The starting design was a 90-residue minibinder that set its β-sheet against a DUF4054 domain-containing protein from Anaerotruncus.

Target sequence: MPSTNSTEHLALNQWLGTDKPKMADFNADNLKLDAAMGNHLADAVSHLTENERNVWNHAVPLIGTYTGDGSSSRLIELGFQPAFGIIFAVSQNIVQTIGSSGNMAVYSAFVSTQGASQGVFMEETGITVLSSEQAVYNRVAHLNDDGTVYVYLMFR

Starting binder: GAEVEVESKPNHYIITLTEGDKKSTVIYDKQNRRINALEVEDFDVDSVEIIEEDGGKKLIVKFFNKNGQVLYEVVIEDKKVKEVVQKYSN

Predicted structure:
């Protein structure tokens, strides 16, 4: 006969000295434990595959900042080659006109495996950002200006 | 004369023309075939043109002054500098 008491989660037998256990009672407990373990191991909601975990971990971008040092070119070390990212100056418009020449200062950029906007290029473990004096296509890169704070979002 | 160095990045070339203390650096987007940046240090380079040939295996790089005259013409093949020709000098 089943026990007088049972466990909280699986209702397994919890024997008293006056209980009369049978082989069938122990086999019933074994079946409950086997089923519970089997259901747990098959639970795709509670357990991620390695691929699912990698996808989720790579969906979180690296967010960082740097303060420009005024050099014309600078490596921003990320520790990985980004698949995609954006960079912008906190205190500046995305682009703005420089004097009467019609050239534009560019304070934001993107980088990707398919290419990059002016003023940034992809490295093996990061990106290089530029502050230029020369205009190219009527635009001047301003991604490393002395004292300017930049924010970036980089995806793996 | 002048010396030229080429450095290859994942999506860009860095092409540096040096003549004594004068230096001009071109950042070329080889993925989208356009110039990303031009840097000039004590050089009268004003602009650069890059012509790709042989499916991108050959680059012809022309450095111009502000008057539109070609100062230097550089030929790069298979990421190696093959020719540096001064076309104009003051």
């Amino acid at each position: 006969m089943p026990s007088t008491n049972s466990t909280e989660h699986l209702a397994l037998n919890q024997w008293l000295g006056t209980d009369k256990p049978k082989m069938a009672d122990f086999n019933a407990d074994n079946l409950k434990l086997d089923a519970a373990m089997g259901n747990h191991l098959a639970d795709a909601v509670s357990h991620l595959t390695e691929n699912e975990r990698n996808v989720w971990n790579h969906a979180v971008p690296l967010i960082g900042t740097y303060t420009g040092d005024g050099s014309s070119s600078r490596l921003i070390e990320l520790g990985f080659q980004p698949a995609f990212g954006i960079i912008f100056a906190v205190s500046q418009n995305i682009v703005q006109t420089i004097g009467s020449s019609g050239n534009m200062a560019v304070y934001s950029a993107f980088v990707s495996t398919q290419g990059a906007s002016q003023g940034v290029f992809m490295e093996e473990t990061g990106i290089t950002v530029l502050s230029s004096e020369q205009a190219v296509y009527n635009r001047v890169a301003h991604l490393n200006d002395d004292g300017t704070v930049y924010v970036y979002l980089m995806f793996r | 004369g002048a010396e030229v160095e080429v450095e290859s990045k994942p999506n860009h070339y860095i092409i540096t023309l040096t003549e004594g203390d004068k230096k001009s650096t071109v950042i070329y987007d080889k993925q989208n075939r356009r110039i990303n940046a031009l840097e000039v240090e004590d050089f009268d380079v004003d602009s650069v043109e890059i012509i790709e040939e042989d499916g991108g295996k050959k680059l012809i790089v022309k450095f111009f002054n502000k008057n539109g005259q070609v100062l230097y013409e550089v030929v790069i093949e298979d990421k190696k500098v093959k020719e540096v020709v001064q076309k104009y000098s003051n």

The structures were all predicted, and every effect on binding was a computed judgment of the modelled interface, with nothing measured.

The binder's fourth strand ran along two target loops, with I35 hydrogen-bonded through its backbone to target Y137 and N36 to the backbone of target S117, G119 and V120. Binder K9, H12, I14 and I27 gathered around the target's F121 ring. Each round made replacements in the template, meaning the best design so far.

## Round 1: A37I

Binder A37, on strand 4, only grazed target L130, S132 and V136. For the A37I variant, predicted binding was weaker than the template's. The isoleucine did rest against L130, so the contacts offered no clear explanation.

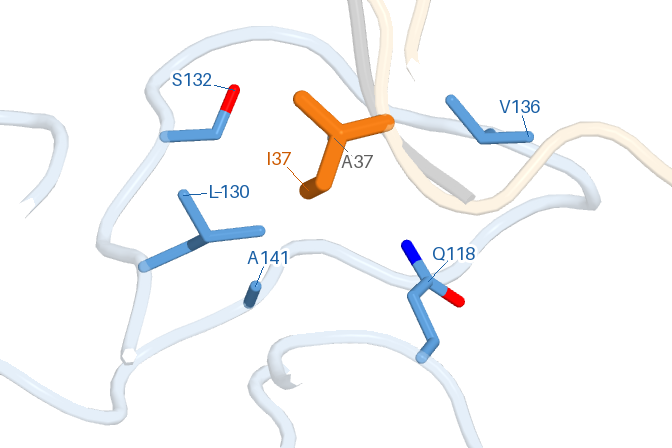
A37I near target L130, S132 and V136, with the old side chain gray, the new one orange and target residues blue. Here and below, any dashes link polar atoms that lie close in one sampled model; only those that persist from model to model count as bonds in the text.

## Round 2: P10E

The binder's loop residue P10 lay against target M122 and E123. With P10E, the binder was predicted to engage less readily. The glutamate could not be placed reliably; lost loop rigidity or repulsion from E123 may have been responsible.

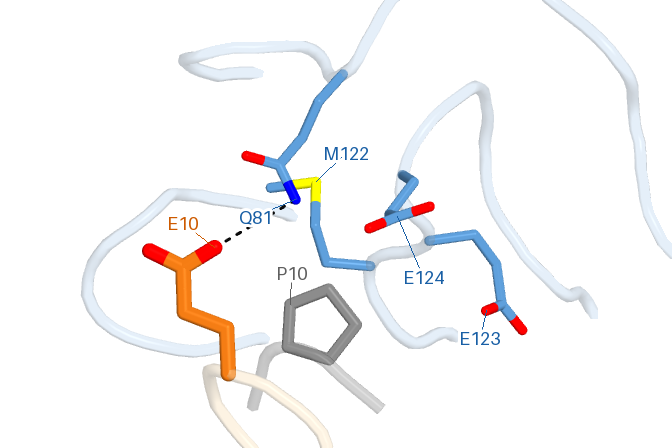
P10E beside target M122, E123 and E124.

## Round 3: K9Y and N32L

Binder K9 touched target F121 and formed a salt bridge with E123, while binder N32 hydrogen-bonded to the target's Q114 backbone. Honestly, the double mutant looked like a long step backward in the prediction. Neither new side chain had a trustworthy position. Giving up both polar interactions plausibly hurt, though the two effects could not be separated.

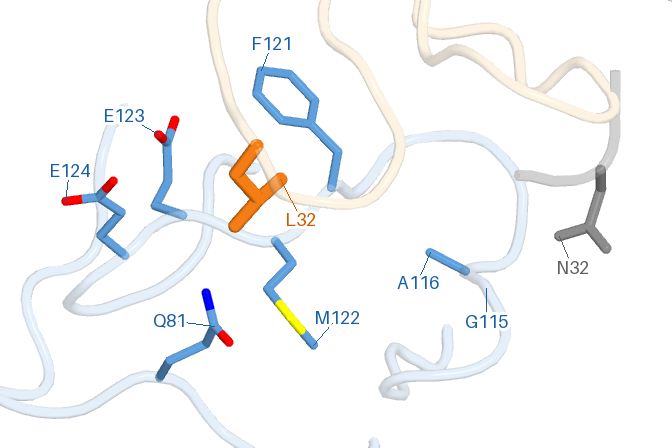
N32L, laid onto the earlier design's pose, with target G115, A116 and F121.

## Round 4: H12R

Binder H12, on strand 2, leaned on target F121. For H12R, binding was expected to be stronger, and this variant became the template.

The arginine kept the F121 contact and formed a salt bridge with target E123, while binder K9 let go of both residues. Binder N11 and D29 also met F121, and N11 hydrogen-bonded to the target's M122 backbone. Arginine probably suited the spot because its long side chain can lie against a ring and still deliver a positive charge to a nearby carboxylate.

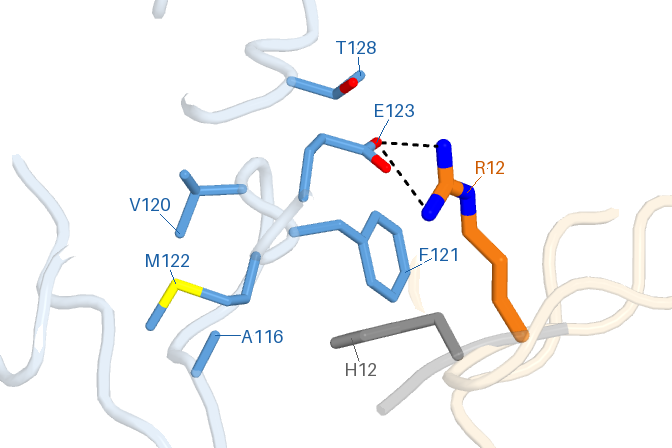
H12R with target F121, M122 and E123.

## Round 5: V45D

Binder V45 sat in a loop with no lasting target contact. Carrying V45D, the binder was predicted to bind about as before, and the template kept its valine. The aspartate stayed clear of the target too, which probably explained the indifference. Elsewhere, binder Q31 picked up target G115 and binder I27 lost target L130.

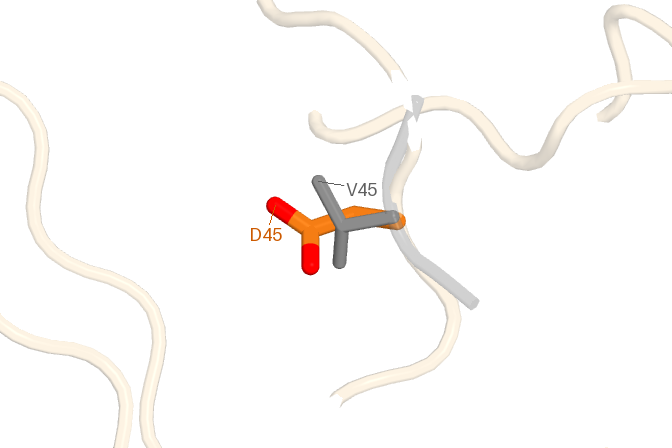
V45D, with no target residue near enough to draw.

## Round 6: N36Q and Y72W

In the template, binder N36 lay against target Q118 and F121 and hydrogen-bonded to the G119 backbone; binder Y72, on strand 7, had no steady partner on the target. The computed result for this pair was a step backward.

Q36 made the same contacts, W72 remained off the interface, and binder Q31 gained a hydrogen bond to the target's Q114 backbone. The longer amide may have fitted less comfortably, or the tryptophan may have disturbed the binder's fold, but the contacts did not settle it.

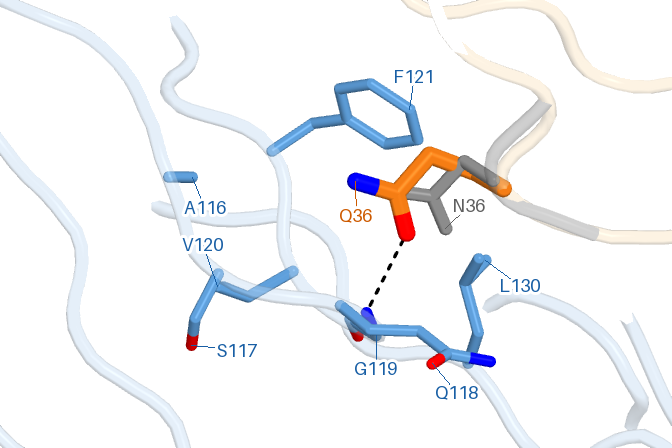
N36Q among target Q118, G119 and F121.

## Round 7: A37I and E39L

Binder A37 still only brushed target L130, S132 and V136, while binder E39 touched S132 and hydrogen-bonded to it. With both replacements, modelled binding was stronger than the template's, and the pair was carried forward alongside H12R.

I37 settled against target L130 and S132, and L39 against target S72 and S132. The backbone of binder L38 gained a hydrogen bond to S132, although binder N11 lost target F121 and binder I27 lost target L130. The two nonpolar side chains may have seated strand 4 more snugly. Since A37I alone had fared worse in the starting design, any benefit from it presumably depended on L39 or R12; E39L was not tested alone.

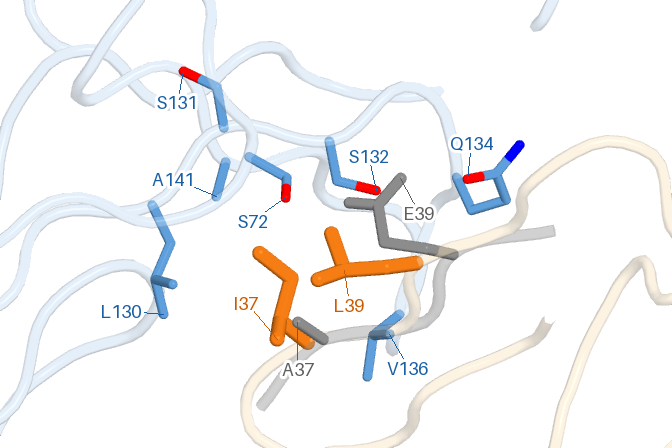
E39L and A37I with target S72, L130 and S132.

## Round 8: Q31A and L38N

Binder Q31 hydrogen-bonded to the target's T113 backbone and touched G115, while binder L38 rested on target Q134 and bonded through its backbone to S132. After both replacements, the binder was predicted to bind far less readily.

A31 merely skimmed target Q114 and G115, whereas N38 kept the leucine's partners. The lost loop hydrogen bond could have mattered, as could putting a polar amide where a nonpolar side chain had been.

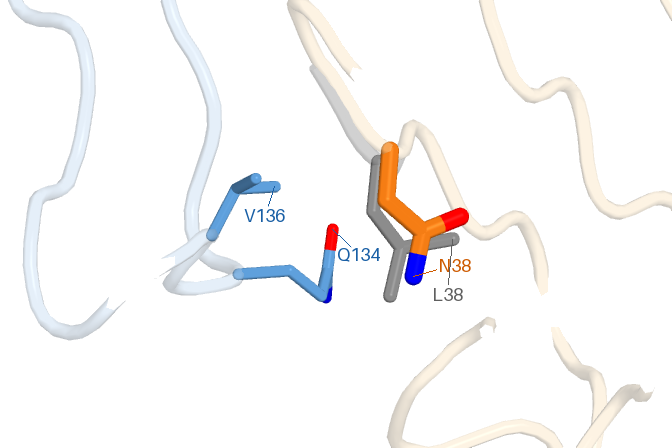
L38N beside target Q134 and V136.

## Round 9: N11G and N36S

Binder N11 hydrogen-bonded to the target backbone at M122, and binder N36 did so at S117 and G119 while touching Q118 and F121. Frankly, this mutant looked much worse in the prediction.

G11 lost its hydrogen bond and scarcely reached F121. S36 held G119 and F121 but gave up S117 and Q118. Nearby contacts shuffled, with the target's A116 backbone bonding to binder R34 instead of N32. Both new residues were probably too small to fill the asparagines' roles, and glycine may also have loosened its loop.

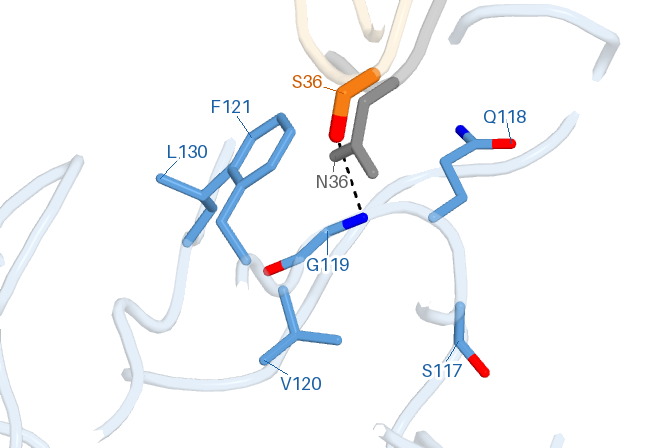
N36S with target S117, Q118, G119 and F121.

## Round 10: N36Q and L38V

Binder N36 held the target's S117 to F121 stretch, and binder L38 met target S132 and Q134. For this variant, expected binding was far weaker than the template's.

Q36 retained the asparagine's contacts and added a hydrogen bond from its own backbone to target Q118. V38 kept the S132 bond but leaned on target V136 in place of Q134. That shift to a shorter, β-branched side chain may have compounded an imperfect glutamine fit.

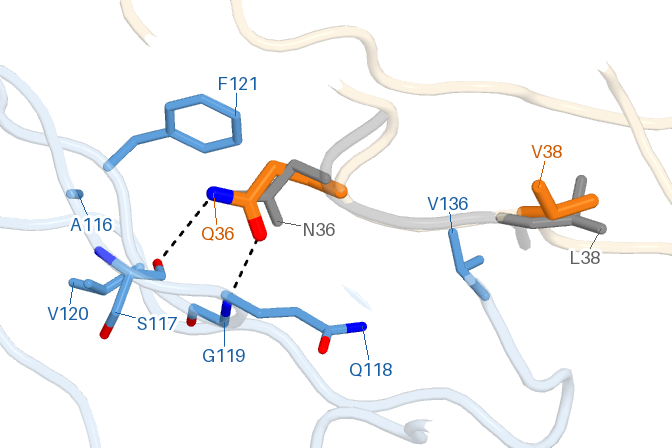
N36Q and L38V with target S117, Q118, G119, F121 and V136.

## Round 11: N36H

This time binder N36, with its hydrogen bonds to the target's S117 and G119 backbone, was replaced alone. With histidine there, the binder was predicted to engage less readily.

H36 still touched target Q118 and F121 and bonded to G119, and its backbone gained a bond to Q118, but the S117 bond was gone. New contacts from binder N11, Q31 and R34 did not compensate. A rigid ring likely matched this stretch of backbone less well than a compact amide.

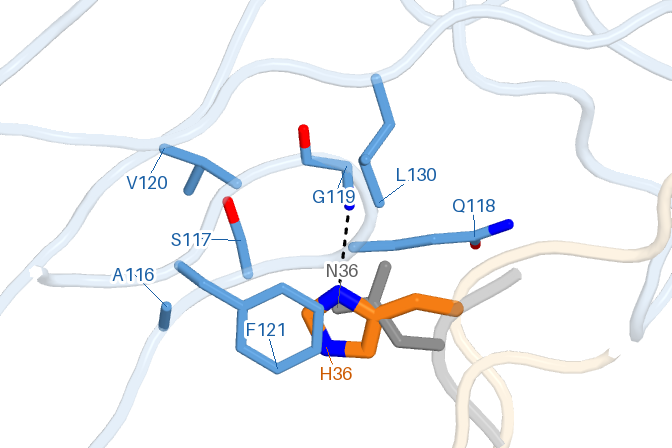
N36H against target S117, Q118, G119 and F121.

## Round 12: N36Q and I37L

Binder N36 bonded to the target's S117 and G119 backbone, and its neighbor I37 sat against target L130 and S132. As modelled, the double mutant looked like a step backward. Both new residues kept the same partners, so the cause was unclear; finer matters of length and branching may have counted.

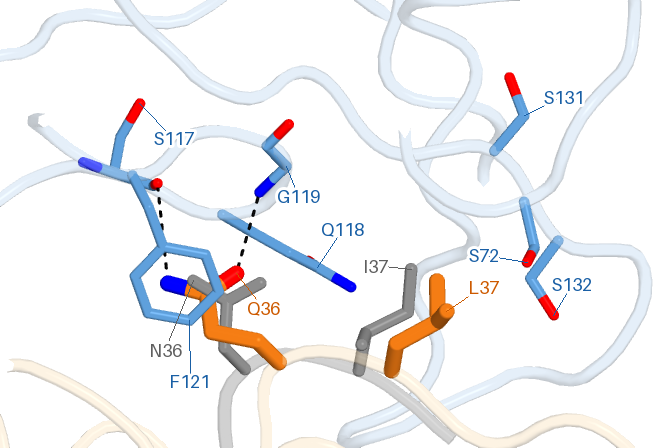
N36Q and I37L near target S117, G119, F121 and S132.

## Round 13: R12Y and D29M

Binder R12 and D29 both touched target F121, and R12 paired with target E123. For this variant, predicted binding fell far below the template's. Neither replacement could be positioned with confidence. Tyrosine could not supply the salt bridge, a plausible cause, though the methionine may have contributed.

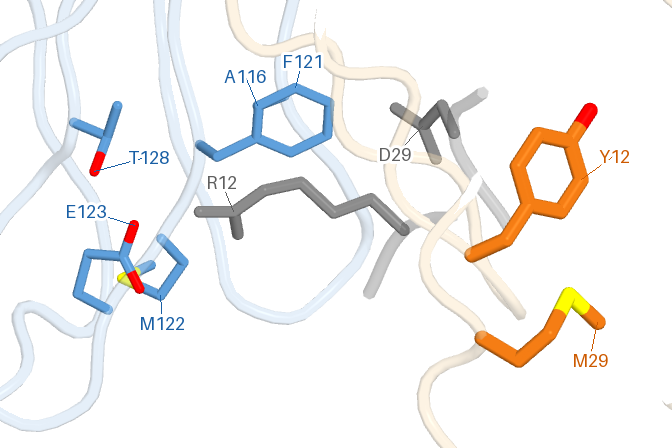
R12Y and D29M, overlaid on the earlier design's pose, with target F121 and E123.

## Round 14: N11R and R12N

Binder N11 bonded to the target's M122 backbone, while binder R12 engaged target F121 and E123. With the two exchanged, the binder was expected to bind much less readily. The placement of both new residues was uncertain. The result suggested that having an arginine nearby was not enough, and that the exact positions of the charge or the amide mattered.

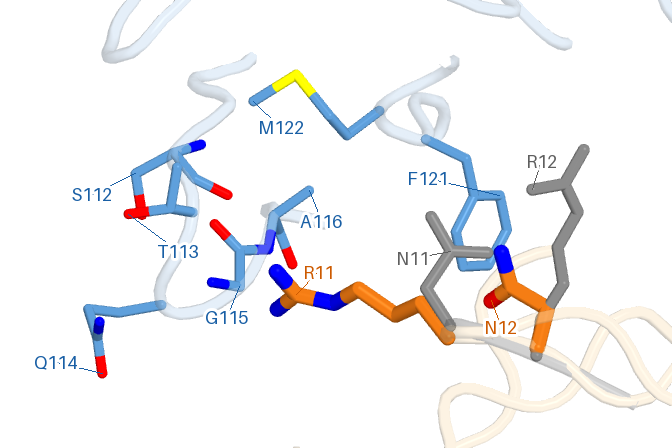
R12N and N11R, overlaid on the earlier design's pose, with target A116, F121 and M122.

## Round 15: D29I and L38I

Binder D29, on strand 3, touched target F121, and binder L38 engaged target S132 and Q134. Honestly, the prediction for this mutant looked like a major setback.

Both isoleucines kept those contacts, I38 added target V136, and binder L39 reached target L130. However, binder N11, Q31 and N32 lost their hydrogen bonds to the target backbone at M122, T113 and A116, respectively. The extra nonpolar packing seemed to come at the expense of the loops' grip.

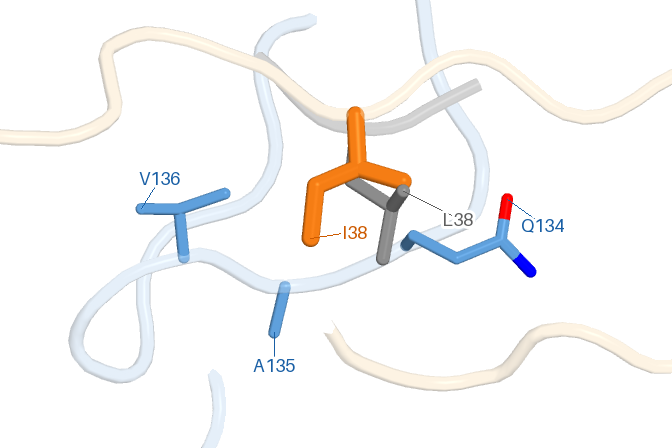
L38I beside target Q134, A135 and V136.

## Round 16: N36D and Q86R

Binder N36 bonded to the target's S117 and G119 backbone, whereas binder Q86, on strand 8, made no persistent contact. For this pair, computed binding was far weaker than the template's.

D36 kept the G119 bond and gained one from its backbone to target Q118, but lost S117. R86 stayed off the interface, and binder Q31 switched its hydrogen bond from target T113 to Q114. Aspartate lacks asparagine's side-chain donor and is costly to bury, which made it the likelier culprit, although it was not isolated.

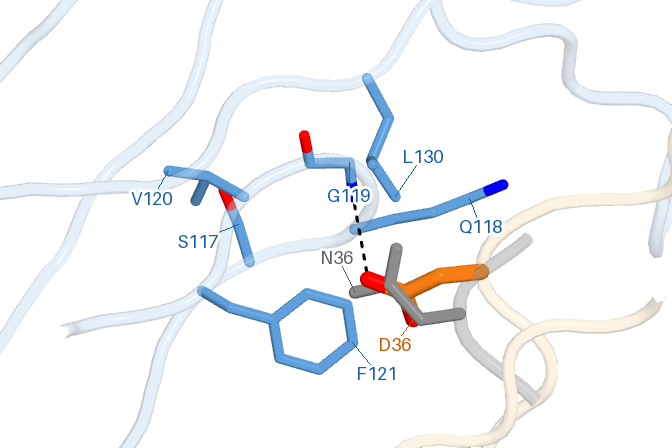
N36D among target S117, Q118, G119 and F121.

## The final design and what the target favored

The best design came from round 7 and carried H12R, A37I and E39L. It was predicted to bind far better than the starting design, with a confidently modelled interface.

Final binder: GAEVEVESKPNRYIITLTEGDKKSTVIYDKQNRRINILLVEDFDVDSVEIIEEDGGKKLIVKFFNKNGQVLYEVVIEDKKVKEVVQKYSN

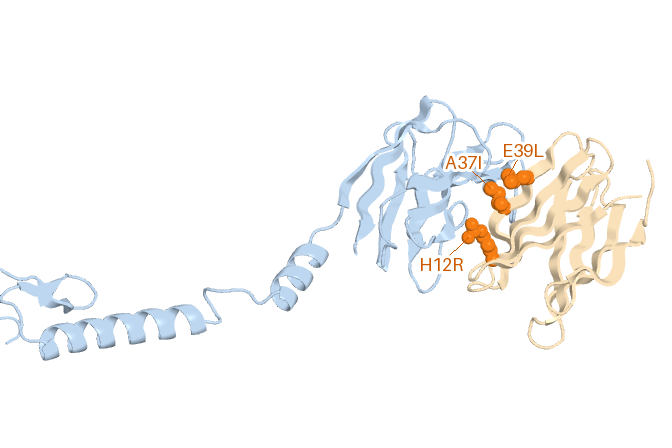
The final complex, with the target pale blue, the binder pale orange and the side chains changed from the start as orange spheres.

The predictions favored a binder that surrounded target F121 and answered the charge of target E123. Arginine at binder position 12 did both, with I27 and D29 also against the ring. Along strand 4, they favored nonpolar side chains: I35 on target V136 and Y137, L38 on target Q134, and I37 together with L39 around target L130, S132 and S72. Backbone hydrogen bonds from I35 and L38 secured that strand.

The target's exposed backbone was best served by neutral amides at binder N11, Q31, N32 and especially N36, where every variant carrying glutamine, serine, histidine or aspartate fared worse, though only histidine was tried alone. The predictions also argued against glutamate at binder position 10 and, on the evidence of paired replacements, against moving R12, making D29 nonpolar, or exchanging L38 for a polar or β-branched residue. Added packing was generally a poor trade when it cost hydrogen bonds to the target's backbone.